Designing a nanobody against 4957_t:CDS:1 from Glomeromycetes

The target, 4957_t:CDS:1 or possibly one domain of it: MNPSTTLEFMKSCAESSAACINCAQNMRDEGCAQQCRTNAALADCAEKLIALNAPQAINVAQLTIESAKHCNEICCQHQNEHCQACSQAAKNLAESLTHYQTLIKGTH

The starting nanobody, numbered sequentially along its chain: QVQLVESGGGLVQAGGSLRLSCAASGRTFRILFMGWFRQAPGKERDIVAAIFPSINKTYYADSVKGRFTISRDNAKNTVYLQMNSLKPEDTAVYYCNADAFGLGSNPFDDSWGQGTQVTVSS

A model of the two together, with the target as the first chain:
Amino acid sequence: MNPSTTLEFMKSCAESSAACINCAQNMRDEGCAQQCRTNAALADCAEKLIALNAPQAINVAQLTIESAKHCNEICCQHQNEHCQACSQAAKNLAESLTHYQTLIKGTH
Amino acid sequence: QVQLVESGGGLVQAGGSLRLSCAASGRTFRILFMGWFRQAPGKERDIVAAIFPSINKTYYADSVKGRFTISRDNAKNTVYLQMNSLKPEDTAVYYCNADAFGLGSNPFDDSWGQGTQVTVSS
């Protein structure tokens, strides 16, 4: 896999994690806040495993895709800036990690 | 918008050393990524080295491992690339790239410097 492509997957993880942490800190809906914290934790884990080229990265990426899709669905229902940013970053992360899995599976 | 200014490029003989600097300035932000890319004539822009501060990880392209070191000065929002044992193949324009998170409706800022030329003669 192209090293620059690997870094783009990691950037998507870092962006979603940062946006979700900010969103969780600024929202009153505890269900949404907990999902944001969960997504941030999975995104951080995925970022680390992708950086290590760990075989477990593909499985953590799948969990993170599912979490990010749920985070996007929940956060897009809130009109404030931090929730919209979190929703968009989560959508981008799900798309990015789906591409990551396709590339990893295609090279093995 | 985060603004990036590279410095430290120049002409050096093979085996020599250079230190590149990239200073980030502008609005209040948190750095998610900073890295150095290079582009030789007729080639694609390739990653050289990067830092992901949130996970405390550095990345090096295989062609520069053991020769180049990336480091960060948090107090100055500056990233350095120490380039040792330079080879003619390292000749390229070196670009700094940063991805930053700030406040507001569009909180992400992916910025590039204008580039600094590094030329390594035989």

Every structure and binding outcome here was computed, and none was measured.

In the first round, F33L/S54G was predicted to fall far short of the starting design. The binder's F33, in CDR1, had rested against target K11, while its S54, in CDR2, had only grazed target E47. The variant could not be placed reliably on the target. Leucine may have been a poor substitute for a flat ring against the lysine's hydrocarbon stem, or glycine may have loosened the loop.

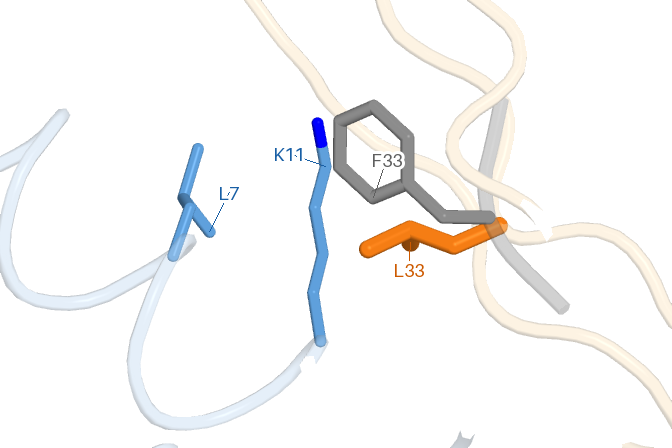
F33L near target L7 and K11, overlaid on the earlier pose, with the old side chain gray, the new one orange and target residues blue. Throughout, dashed lines are the polar contacts of just the one model drawn; the discussion ignores those that don't recur across predictions.

Next, L32K/F101G sharply decreased the binder's predicted affinity. Its L32 had covered target A14, E15 and A18, and its F101, in CDR3, had covered target A18, A19 and N22. No dependable pose emerged. Alanines leave room for bulky nonpolar partners, so adding a charge and removing a ring probably left this helical surface poorly matched.

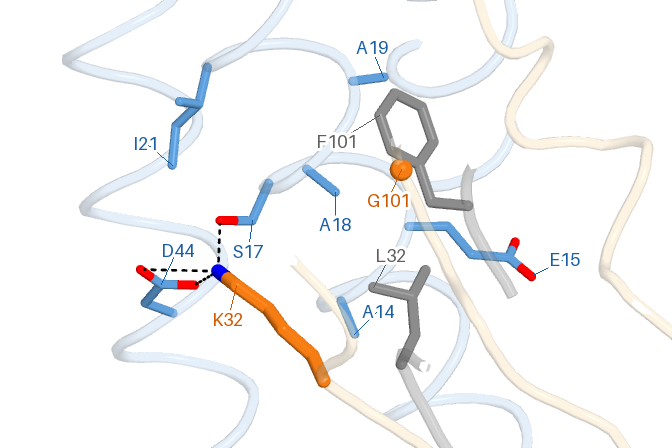
L32K/F101G around target A14, E15, A18 and A19.

With K57Y/Y59F installed, the binder was predicted to be far superior, and it became the running best. In CDR2, K57 had scarcely reached target L52, whereas the new tyrosine lay against target M10 and A51. Binder position 59 kept target P3 but lost L7 in this model. An aromatic ring on methionine and alanine seemed the likelier source of the gain, though the mutations arrived together.

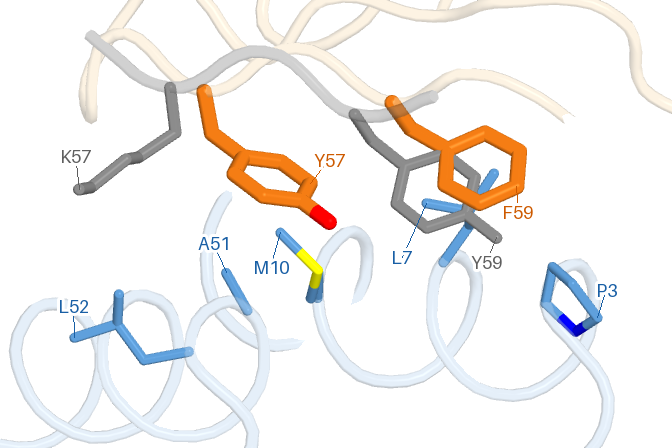
K57Y/Y59F with target P3, L7, M10, A51 and L52.

Following F52W/S105N, the binder was expected to bind much less tightly. Its F52, in CDR2, had sat against target L7, M10 and K11. Tryptophan kept L7 and M10 but lost K11, and so did the binder's F33 and N97, the latter giving up a hydrogen bond. Binder position 105 only brushed target E81 before and after, so I suspect the larger ring disturbed the fit around K11.

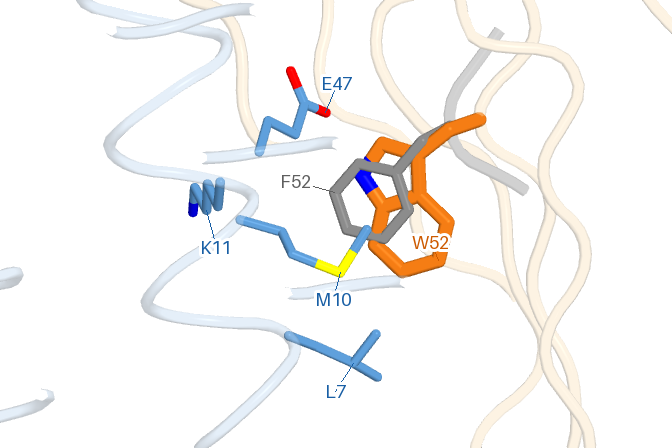
F52W with target L7, M10, K11 and E47.

Swapped into the running best, F52A/S54N severely impaired predicted binding. No trustworthy complex was modelled. The binder's S54 had little contact to lose, but alanine at 52 would plausibly leave a hollow over target L7, M10 and K11.

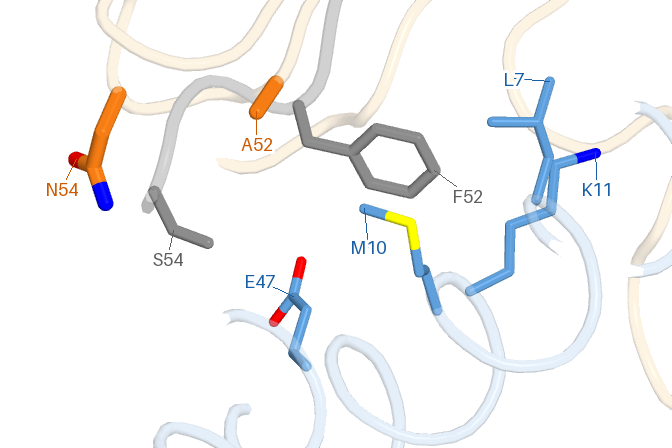
F52A/S54N overlaid on the earlier pose, near target L7, M10, K11 and E47.

The pair L32V/N97D was predicted to underperform the running best by a wide margin. The shorter valine held target A14 but no longer reached E15 or A18. In CDR3, aspartate at 97 hardly met target K11, where asparagine had made a hydrogen bond, and binder F108 came off target E15 and A89. An opposite charge near a lysine evidently did not guarantee a salt bridge.

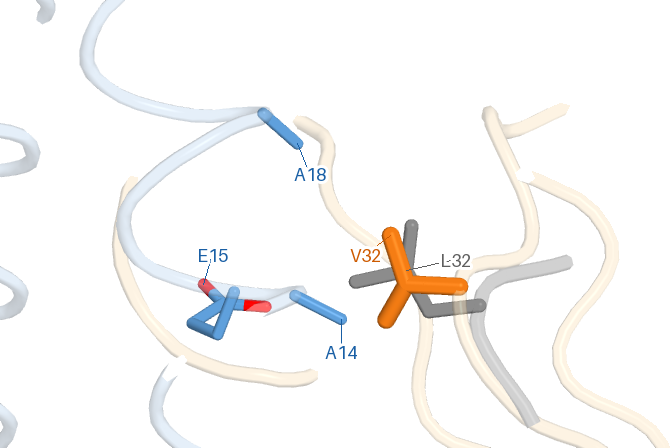
L32V beside target A14, E15 and A18.

Within the binder, F52I/I55Y greatly lowered computed affinity. The model settled on no clear pose. The binder's I55 had leaned on target E47 and K48, and tyrosine may have crowded them. Equally, a branched isoleucine at 52 may have been unable to cover target L7, M10 and K11 as the ring had.

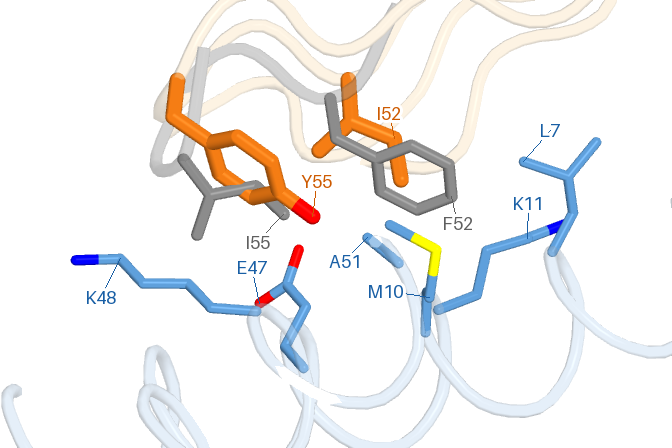
F52I/I55Y with target L7, M10, K11, E47 and K48.

With F52L/D99N in place, the binder was predicted to be far inferior. Again its position on the target was uncertain. Neutralizing D99, in CDR3, should have eased a like-charge encounter with target E15, but any benefit was hidden. Leucine's showing suggested that being hydrophobic was not enough at binder position 52.

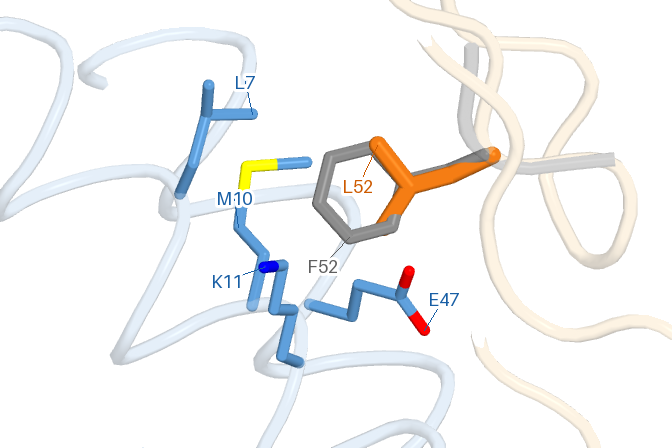
F52L near target L7, M10, K11 and E47.

After S105N/P107R, the binder was expected to bind more tightly, and both mutations were carried forward. Binder position 105 still only skimmed target E81, and arginine at 107 found no lasting partner where proline had touched target A85. The gains appeared between them, as binder N106 hydrogen-bonded to target N22 and settled against E81 and H82. Removing a rigid proline may have let CDR3 rearrange.

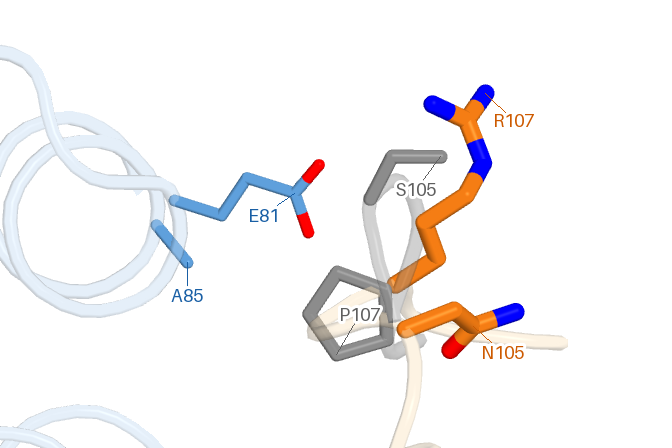
S105N/P107R with target E81 and A85.

Introduced into the new running best, F33Y/F101M badly weakened predicted binding. Tyrosine at 33 did not maintain the contact with target K11, and methionine at 101 kept target A18 and A19 but lost N22. Binder N106 shifted from target E81 and H82 toward A19 and N22. The added hydroxyl or the lost ring could each have spoiled a close fit.

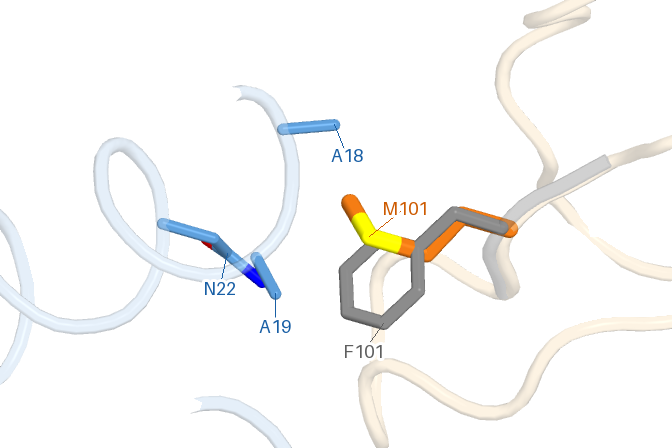
F101M with target A18, A19 and N22.

The set S54K/F59Y was predicted to outperform the running best, and it took over that role. Where serine had merely grazed target E47, the long, positive lysine reached target D44, lay against it and formed a salt bridge, while also hydrogen-bonding to target S17. Binder position 59 touched target P3 and L7 with either ring, so the lysine was the more plausible cause.

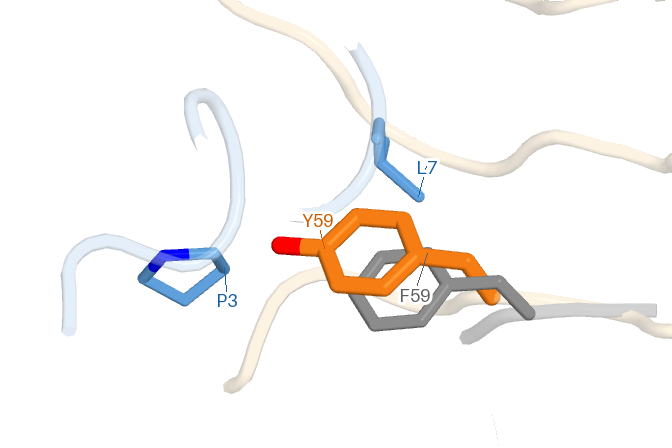
F59Y against target P3 and L7.

In that binder, Y57K/N105S decreased modelled affinity. Both mutations restored starting residues. Lysine at 57 touched target A51 but lost M10, and binder position 105 remained marginal at target E81. Elsewhere, binder L103 left target N22, while framework I47 picked up target L7. This fitted the idea that a ring at 57 helped by covering the methionine.

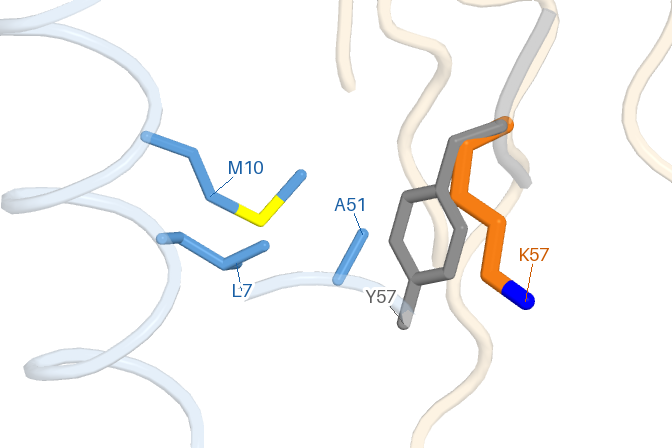
Y57K near target L7, M10 and A51.

Carrying L32T/D99S, the binder was predicted to be roughly equivalent, and the running best stayed. Threonine at 32 kept only target A14, and serine at 99 removed the like charge but hardly reached target E15. Binder F101 gained target A85 and binder F108 gained target A19, perhaps in compensation. Valine at 32 had lost the same contacts, which hinted that N97D was the greater liability in that earlier round.

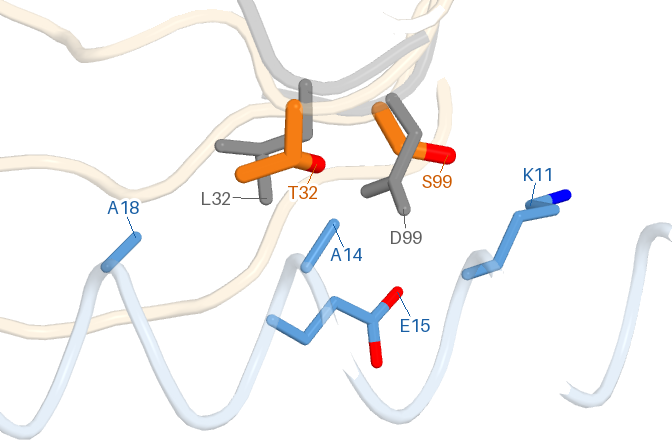
L32T/D99S with target K11, A14, E15 and A18.

Following F52N/L103I, the binder was expected to hold the target far less tightly. Asparagine at 52 traded the nonpolar contacts for a hydrogen bond to target E47. Binder F33 spread onto target L7, M10 and A14, but binder K54 no longer lay against target D44, and binder Y59 lost target L7. In CDR3, isoleucine at 103 lost leucine's backbone hydrogen bond and close fit to target N22. A new polar bond apparently could not repay these losses.

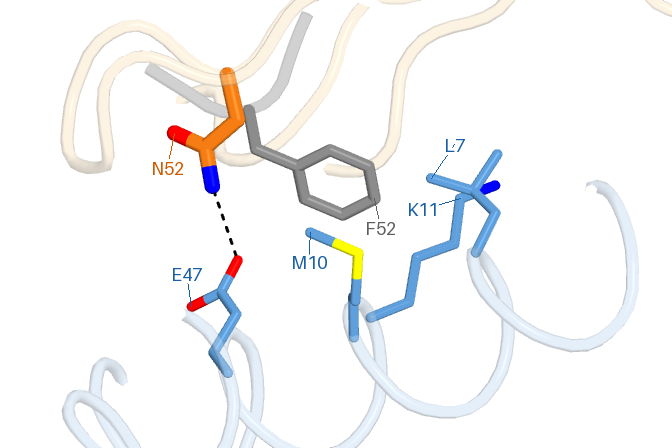
F52N with target L7, M10, K11 and E47.

Swapped into the running best, R30A/D99E left predicted binding about the same and was not kept. The binder's R30 had been only at the fringe of target I21, and alanine made no stable contact. Glutamate at 99, like aspartate, sat against target E15 despite their shared charge. Binder F101 gained target A85 while binder L32 lost target A18. Neither mutated position seemed very demanding.

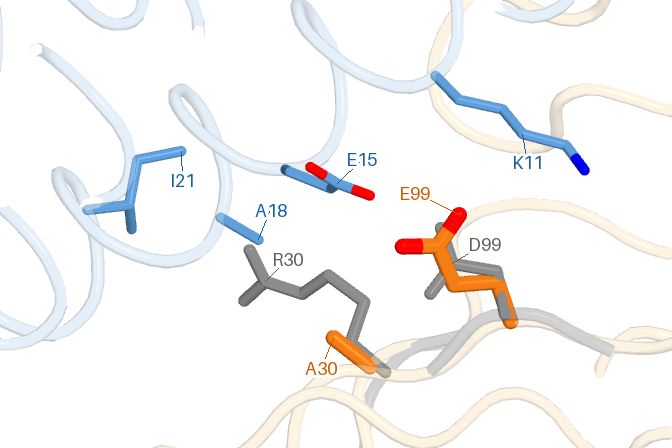
R30A/D99E with target K11, E15, A18 and I21.

The combination K54Y/N106K was predicted to trail the running best by a long way. It yielded no reliable pose. Tyrosine could not supply binder K54's salt bridge to target D44, and lysine replaced the compact amide of binder N106 among target N22, E81 and H82. Either loss could have mattered.

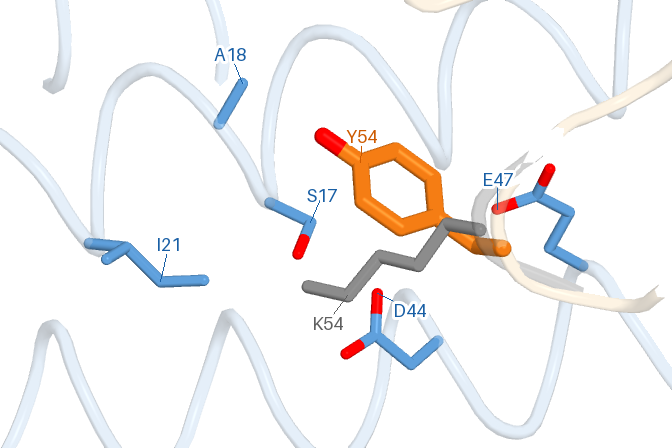
K54Y overlaid on the earlier pose, near target S17, D44 and E47.

Within the binder, F101S/L103Q steeply reduced predicted affinity. Serine at 101 kept only a faint touch on target A18, and glutamine at 103 had no persistent contact. Binder N106 also lost target H82 and its hydrogen bond to target N22. The nonpolar side chains had probably helped seat the loop for its polar contacts.

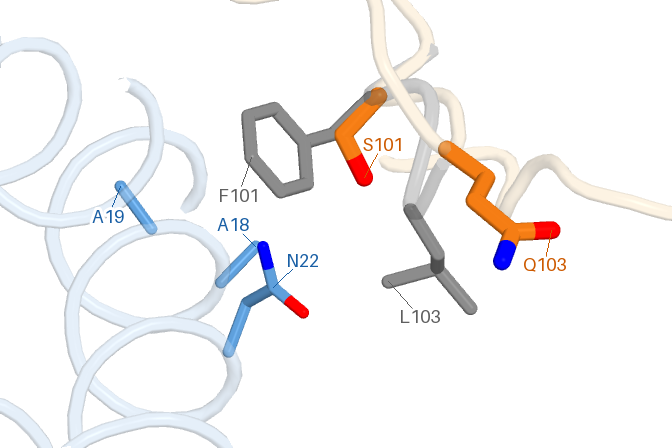
F101S/L103Q with target A18, A19 and N22.

With Y57L/D99L installed, the binder was predicted to be inferior. Leucine at 57, like lysine before it, kept target A51 but lost M10. Leucine at 99 removed the like charge and touched target K11 and E15, while target L7 gained binder I47 and lost binder Y59. Since other changes at 99 had been tolerated, the missing tyrosine was the likelier cause.

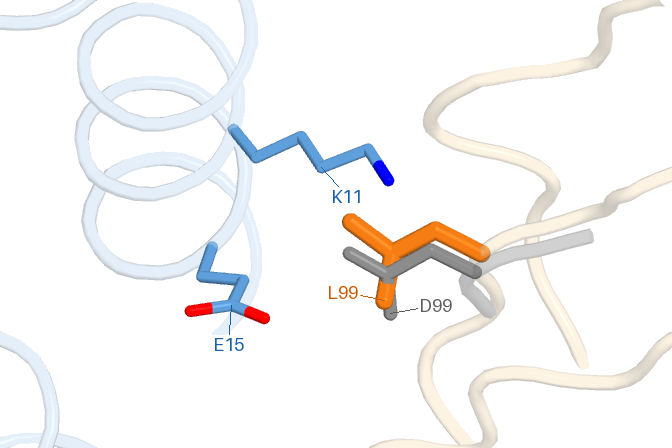
D99L beside target K11 and E15.

The best design overall came from the S54K/F59Y round and differed from the start by S54K/K57Y/S105N/P107R. It was predicted to bind far better than the start, with a confidently modelled interface.

Its sequence: QVQLVESGGGLVQAGGSLRLSCAASGRTFRILFMGWFRQAPGKERDIVAAIFPKINYTYYADSVKGRFTISRDNAKNTVYLQMNSLKPEDTAVYYCNADAFGLGNNRFDDSWGQGTQVTVSS

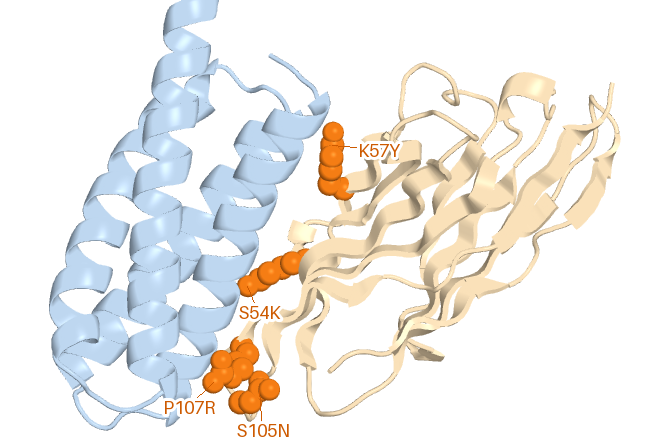
The final complex, with the target pale blue, the binder pale orange and side chains that differ from the start as orange spheres.

So what did the predictions favor against this target? Every round paired mutations, so these preferences were inferred. Aromatic rings carried much of the interface: binder F52 on target L7, M10 and K11, binder F33 on target K11, binder Y57 on target M10 and A51, and binder F101 on target A18, A19 and N22. Binder I55, Y59 and F108 added nonpolar contact, and positions 30, 32 and 99 appeared more forgiving.

The favored polar contacts were a lysine at binder position 54, reaching target D44 and S17, and an asparagine at 106 with the backbone of L103, both bonding to target N22. The models argued against replacing F52 with anything tried, whether larger, smaller or polar. They also disfavored giving up the rings at 33, 57 and 101, adding a hydroxyl at 33, putting an acid at 97, or disturbing the CDR3 residues around target N22.